# Mutating a minibinder against DnrO

The target is the DnrO protein from Terasakiella.

Target sequence: MRIYPMFTKTKIASALLAAGLFFGVTNLSFAADHHSHGEQTMVEAKLNAGQKWKGDKHLRKSMGAIRTSINTRLGEIHENRLPSDEYKKLANEIQTQIDYMVENCNLPEAEDEQLHIILNPIFEGVSEMETGKNERAGAVKVVKVYNAYGKYFEDSNWAPLGK

Starting binder sequence: SREEERRRYEEELAQFLQFFVDGGGMTAEERERLLAEFRRLAAEGAPPPPFLRFVRDTLRELRAAA

Predicted complex (target, then binder):
Amino acid sequence: MRIYPMFTKTKIASALLAAGLFFGVTNLSFAADHHSHGEQTMVEAKLNAGQKWKGDKHLRKSMGAIRTSINTRLGEIHENRLPSDEYKKLANEIQTQIDYMVENCNLPEAEDEQLHIILNPIFEGVSEMETGKNERAGAVKVVKVYNAYGKYFEDSNWAPLGK
Amino acid sequence: SREEERRRYEEELAQFLQFFVDGGGMTAEERERLLAEFRRLAAEGAPPPPFLRFVRDTLRELRAAA
Repeated sequence: MRIYPMFTKTKIASALLAAGLFFGVTNLSFAADHHSHGEQTMVEAKLNAGQKWKGDKHLRKSMGAIRTSINTRLGEIHENRLPSDEYKKLANEIQTQIDYMVENCNLPEAEDEQLHIILNPIFEGVSEMETGKNERAGAVKVVKVYNAYGKYFEDSNWAPLGK
Repeated sequence: SREEERRRYEEELAQFLQFFVDGGGMTAEERERLLAEFRRLAAEGAPPPPFLRFVRDTLRELRAAA
């Protein structure tokens, strides 16, 4: 009886907000014990002694795909007109790229850590889009993380997502 | 400290894996096996491995053995 898809998708873990919570993917990592919340995760990333991390081709491919998935919907997101089923499609497209990154990226330890920091809030936004209650806020969270990503990683195809 | 680093690593791992399970990229059993592997390494005194690489390599090993 795995039922993982059912009640894990109902965000029971996220409803438990403090410990063992799903709400920030790893806010159990004591982002809350360090009293931090979703947005601060993006600001916790670091540069490589003042320079961007090199990354690898898999990271750049995946982040480019995430950018495209958001950008094609961005106008409707901003106008608050994107349907819920399109938010679910967007969430699934982003999740696919996260799965690809986890399977394929082979980054040095310091970069691995930085990518992990960036992925946590992306997962959070994906979950918010999939549940249907915070869809737009979830998408905006991913936009903010994508825009931050280009400040920490070298990616010649990066361009900030719109305003 | 190193003990705090291990504790923080495990807590982040547990939640990250839960998102992966919720998204359909991993089963709950695979999550439990990954956590058990990290705890085994920690009990041996090993430093925490690179986070995403540990997940990738361990998951591949679990799936190859299944």

Every structure and binding outcome here is computed, and none is measured.

## Round 1: Pro50 to Arg

Q: Pro50, in a binder loop, rests against target Glu109 and Asp112. Is Arg here predicted to weaken or strengthen the association?

A: It greatly weakens predicted binding, and no reliable pose emerges. The rigid proline may position the start of helix 3, a job that a complementary charge cannot do.

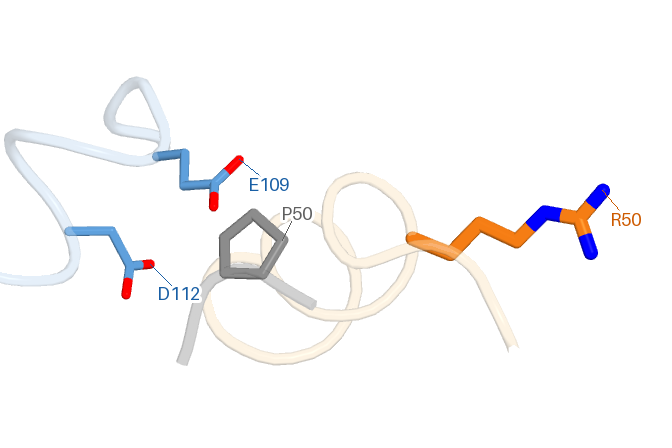
Pro50 to Arg near target Glu109 and Asp112, with the old side chain gray, the new one orange and target residues blue. Each close-up shows one of several predicted models, with close polar atoms joined by dashes; only those that persist from model to model count as bonds in the text.

## Round 2: Gly25 to Ser

Q: Binder loop residue Gly25 grazes target Asp99. True or false: the Ser variant is predicted to bind less tightly than the current lead.

A: False; predicted binding is far tighter, and this becomes the current lead. Ser25 hydrogen-bonds to target Asp99, while the pose shifts and binder Phe16 leaves target Val102. The added bond probably anchors the loop.

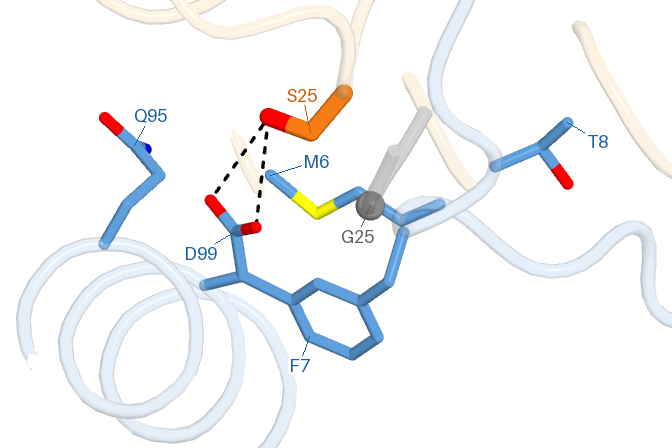
Gly25 to Ser near target Gln95 and Asp99.

## Round 3: Phe19 to Glu

Q: Phe19, on binder helix 1, lies against target Phe123. Which predicted bin fits Glu here: stronger binder, weaker binder or no change?

A: A much weaker predicted binder, with no dependable pose. Burying a charge against an aromatic ring is likely costly.

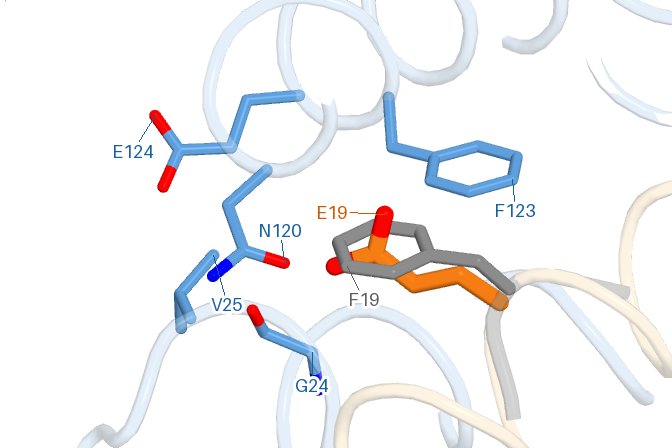
Phe19 to Glu near target Asn120, Phe123 and Glu124.

## Round 4: Arg56 to Thr

Q: Arg56, on binder helix 3, contacts target Val102, Glu103 and Asn106, hydrogen-bonding to Asn106 and the Cys105 backbone. Is the Thr variant predicted to bind more strongly?

A: No, it is predicted to bind far more weakly, and its placement is uncertain. Threonine is probably too short to reach arginine's partners.

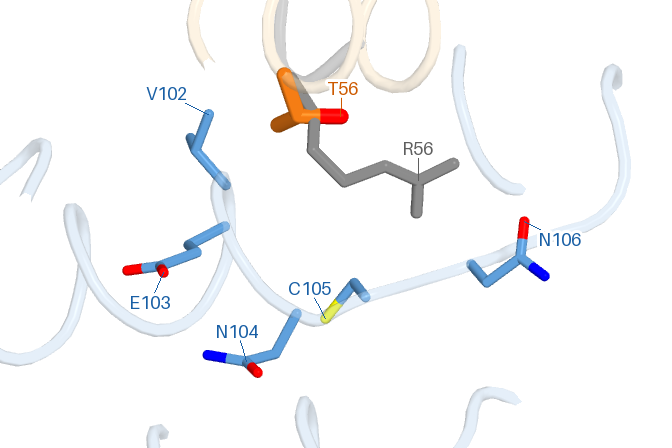
Arg56 to Thr near target Glu103, Cys105 and Asn106.

## Round 5: Gln18 to Ile

Q: Gln18, on binder helix 1, has no lasting target contact. The budget covers only variants that improve predicted binding. Does Ile qualify?

A: It doesn't; predicted binding is about flat, so the lead stands. Ile18 meets target Leu21 in a shifted pose, but that hydrophobic contact apparently adds little.

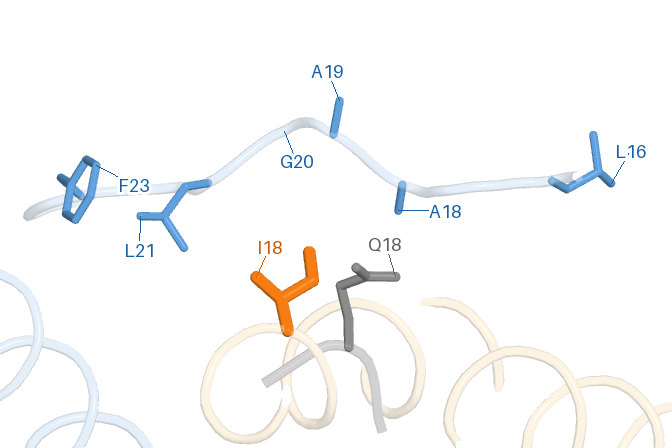
Gln18 to Ile near target Leu21 and Phe23.

## Round 6: Glu12 to Asn and Gln18 to Met

Q: On binder helix 1, Glu12 brushes target His116 and Gln18 has no steady partner. Do Asn12 and Met18 together weaken or strengthen the modelled association?

A: They sharply weaken modelled binding, although their own contacts are unchanged and do not explain why. As the pose shifts, binder Phe16 loses target His116 and Leu119, binder Phe20 loses target Phe123, and binder Phe19 gains target Ile98. The lost packing may matter, but neither mutation can be singled out.

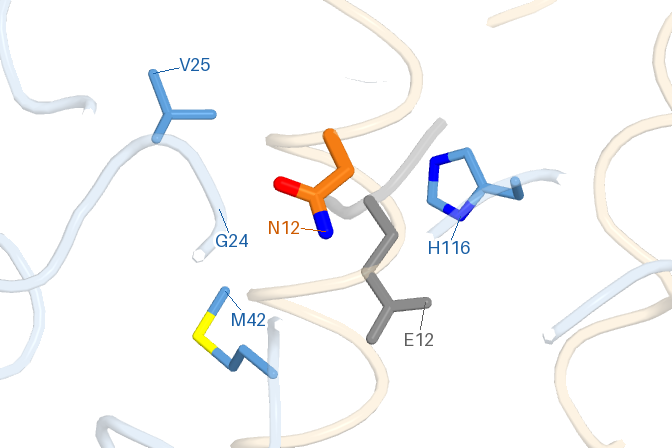
Glu12 to Asn near target His116.

## Round 7: Gln15 to Arg and Gly23 to Arg

Q: On binder helix 1, Gln15 has no steady target contact and Gly23 skims target Gln95. True or false: Arg at both positions loosens predicted binding.

A: False; predicted binding tightens, and both mutations join the lead. Arg23 lies against target Gln95 and Ser127, hydrogen-bonds to Ser127 and forms a salt bridge with Glu130. Arg15 only grazes target Asn120. In the shifted pose, binder Glu12 bonds to target His116 and binder Phe19 reaches target Ile98. Arg23 has the richer contacts, but neither mutation is tested alone.

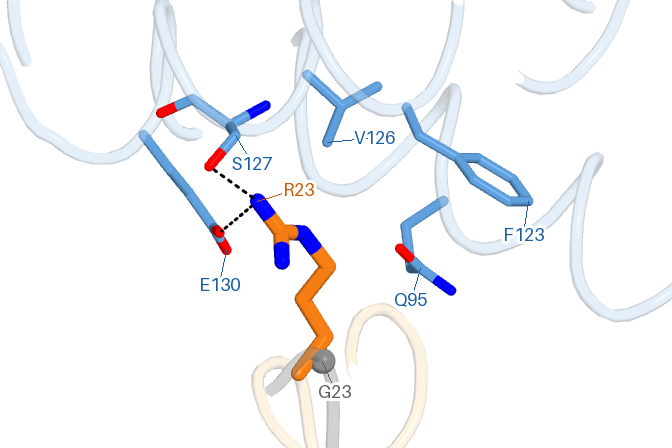
Gly23 to Arg near target Gln95, Ser127 and Glu130.

## Round 8: Glu12 to Gln and Arg23 to Asn

Q: Binder Glu12 hydrogen-bonds to target His116 and Asn120, while binder Arg23 engages target Gln95, Ser127 and Glu130. Sort Gln12 with Asn23 by prediction: stronger, weaker or unchanged?

A: Far weaker in the prediction, without a trustworthy pose. Both mutations remove a charge, and Asn cannot keep the salt bridge, so either could be responsible.

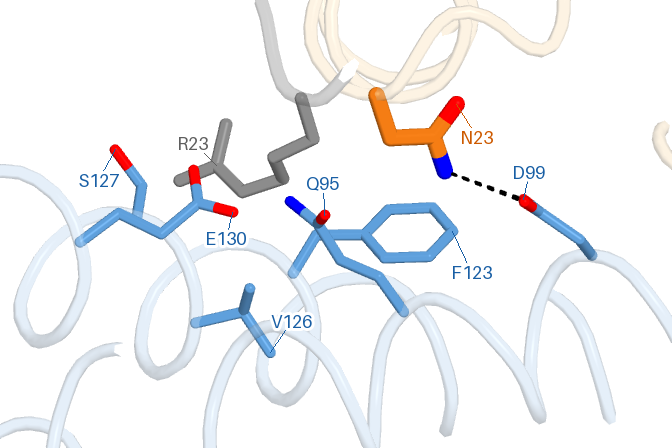
Arg23 to Asn near target Gln95, Ser127 and Glu130.

## Round 9: Pro50 to Ile and Arg53 to Leu

Q: Binder Pro50 touches target Glu109 and Asp112. Arg53, on binder helix 3, hydrogen-bonds to the target's Leu107 backbone and, through its own backbone, to Asp112. Is the double mutant predicted to bind more strongly?

A: No, predicted binding is much weaker, and no pose is convincing. As in round 1, losing proline may disturb the helix start, though losing arginine's side-chain bond could also contribute.

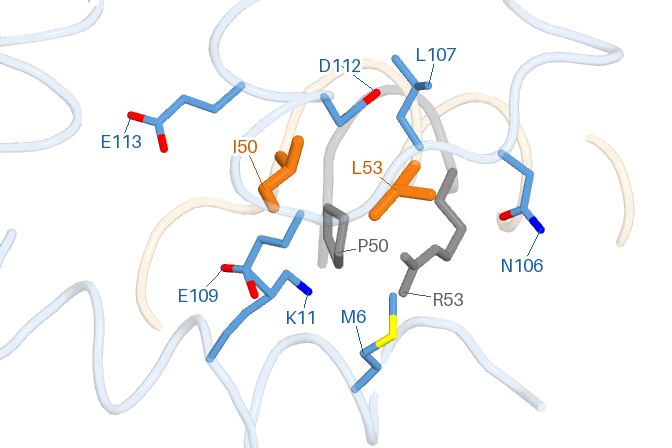
Pro50 to Ile and Arg53 to Leu near target Leu107, Glu109 and Asp112.

## Round 10: Arg56 to Asp

Q: Binder Arg56 lies along target Glu103 and bonds to Asn106 and the Cys105 backbone. Does Asp qualify for a budget reserved for predicted gains?

A: It doesn't; computed binding drops steeply, leaving no reliable pose. Like Thr, Asp probably lacks the reach, and it may also repel target Glu103.

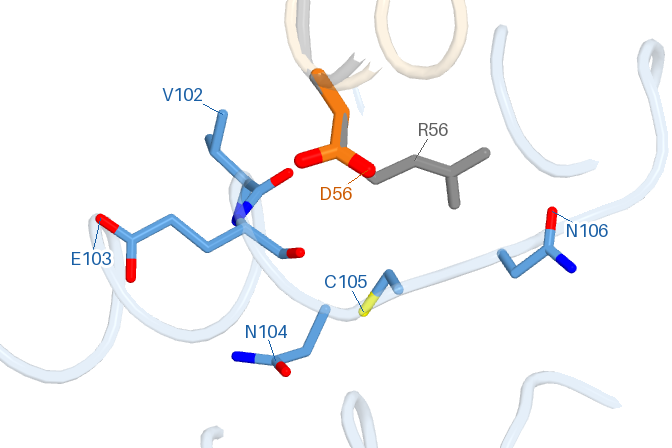
Arg56 to Asp near target Glu103, Cys105 and Asn106.

## Round 11: Arg23 to Asn and Leu52 to Phe

Q: Binder Arg23 pairs with target Glu130. Leu52, on binder helix 3, nestles among target Asp112, Leu115, His116 and Leu119. Do Asn23 and Phe52 weaken or strengthen the predicted association?

A: They severely weaken predicted binding, and the binder cannot be placed with confidence. Phe may crowd a site suited to leucine, but the loss of Arg23 confounds that reading.

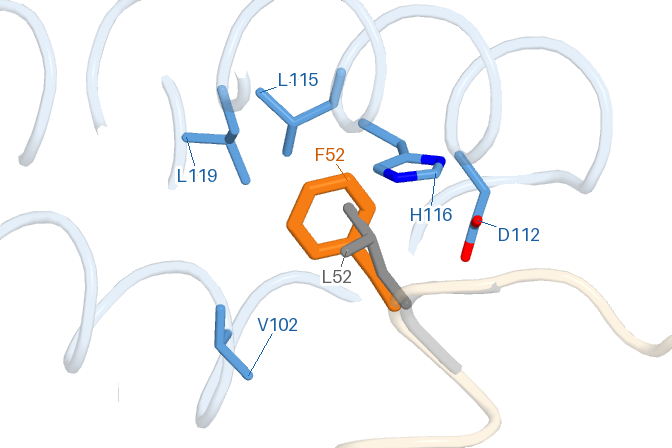
Leu52 to Phe near target Leu115, His116 and Leu119.

## Round 12: Arg23 to Lys

Q: Binder Arg23 contacts target Gln95, Ser127 and Glu130. True or false: the Lys variant is expected to bind less tightly than the current lead.

A: False; expected binding is roughly equal, and the lead keeps Arg. Lys23 retains target Gln95 and the Glu130 salt bridge but drops the Ser127 bond, and binder Phe19 loses some packing as the pose shifts. A long, positive side chain seems sufficient.

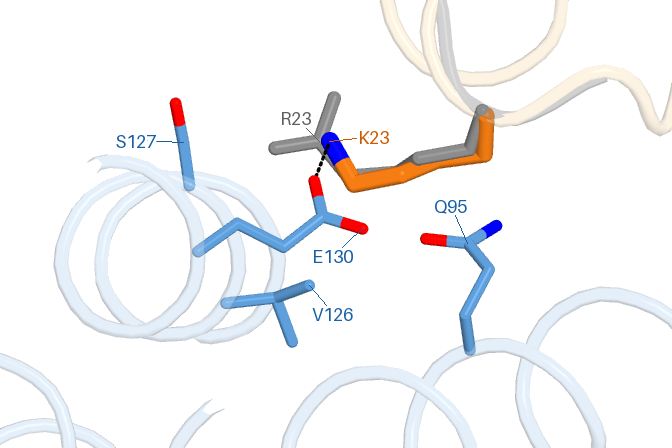
Arg23 to Lys near target Gln95, Ser127 and Glu130.

## Round 13: Glu12 to Asn and Glu61 to Asn

Q: Binder Glu12 bonds to target His116 and Asn120, while Glu61, on binder helix 3, has no steady partner. Is the double Asn variant a stronger, weaker or unchanged predicted binder?

A: A far weaker predicted binder. It adopts a different pose, where Asn12 touches target His116 but makes neither hydrogen bond. A shorter, neutral side chain may serve poorly here, though position 12 never changes alone.

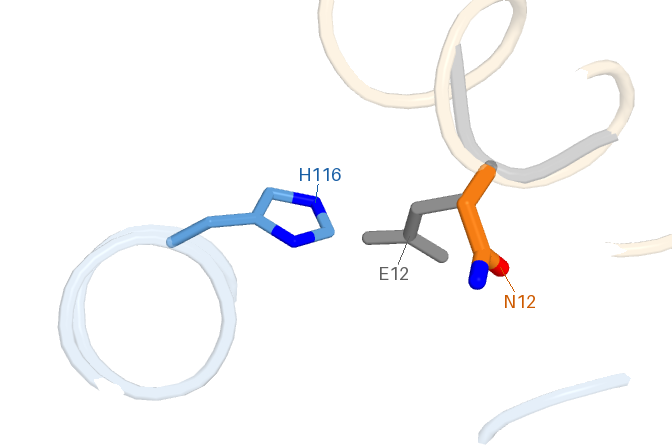
Glu12 to Asn near target His116.

## Round 14: Phe16 to Glu

Q: Phe16, on binder helix 1, leans on target His116 and Phe123. Is the Glu variant predicted to bind more strongly?

A: Yes, predicted binding is stronger, making this the current lead. Glu16 keeps both contacts and hydrogen-bonds to target His116 and Asn120. These polar partners probably accommodate its charge. The pose shifts: binder Phe51, Leu52 and Val55 gain target Phe123, Met101 and Val102 respectively, while binder Glu12 and Leu52 release target His116.

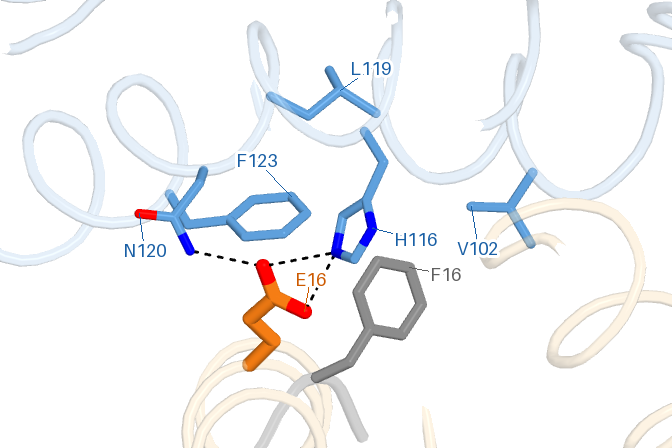
Phe16 to Glu near target His116, Asn120 and Phe123.

## Round 15: Glu37 to Phe and Phe54 to Ser

Q: Glu37, on binder helix 2, brushes target Ile3, and Phe54, on binder helix 3, has no lasting target contact. If only predicted improvements are funded, does Phe37 with Ser54 qualify?

A: It doesn't; predicted binding goes down. Neither new residue holds a target contact, so the effect may be indirect, perhaps through the binder's own packing. The shifted pose separates binder Arg23 from target Glu130 and binder Phe51 from target Phe123.

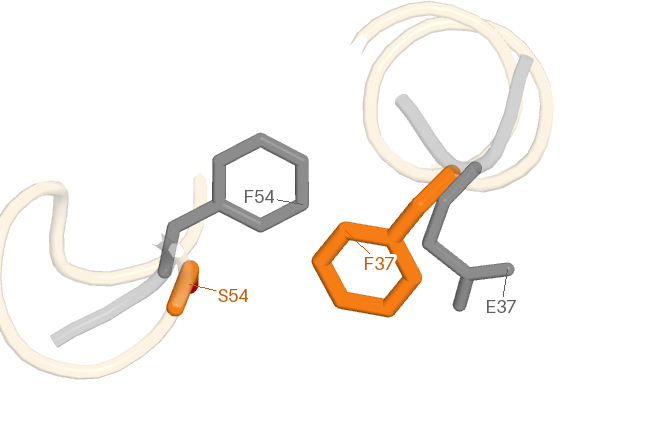
Glu37 to Phe and Phe54 to Ser, with no target residue close enough to draw.

## Round 16: Glu16 to Met and Phe19 to Leu

Q: Binder Glu16 bonds to target His116 and Asn120, and binder Phe19 rests on target Phe123 and Ser127. Do Met16 and Leu19 weaken or strengthen the computed association?

A: They greatly weaken computed binding. Both touch only target Phe123, which binder Phe20 and Phe51 now lose, and binder Arg23 moves its salt bridge from target Glu130 to Asp99. Lost hydrogen bonds and reduced aromatic packing may both contribute.

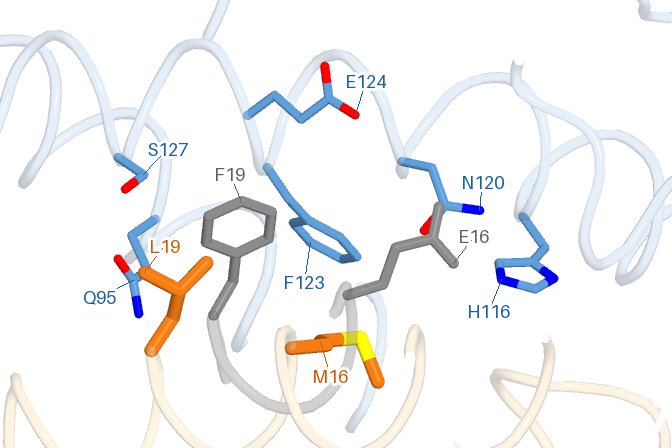
Glu16 to Met and Phe19 to Leu near target His116, Asn120 and Phe123.

## The best design

The round 14 variant ranks highest, with predicted binding far better than the start. It carries Gln15 to Arg, Phe16 to Glu, Gly23 to Arg and Gly25 to Ser.

Final sequence: SREEERRRYEEELARELQFFVDRGSMTAEERERLLAEFRRLAAEGAPPPPFLRFVRDTLRELRAAA

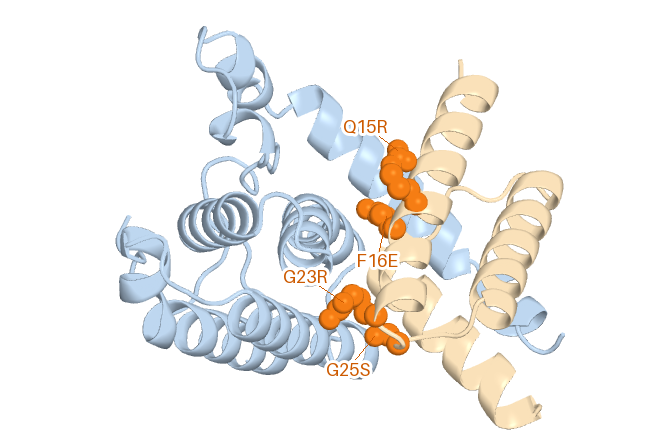
The final complex, with the target pale blue, the binder pale orange and side chains that differ from the start as orange spheres.

## What this target wants

On binder helix 1, the predictions favor Glu16 facing target His116 and Asn120, with binder Phe19 and Phe20 against target Phe123. Less directly, they support keeping binder Glu12. Arg or Lys suits position 23, opposite target Glu130, and Ser suits loop position 25, opposite target Asp99.

Around binder helix 3, they favor Pro50 ahead of the backbone bonds to target Asp112, and a long Arg56 reaching the target's Cys105 backbone. Binder Leu52 and Arg53 also look worth keeping, although each changes only in a pair.

The predictions discourage replacing Pro50, shortening Arg56 or putting an acid at position 19. Swapping Phe for Glu helps predicted binding at position 16 and hurts it at 19, which suggests placing charges only where polar partners can meet them.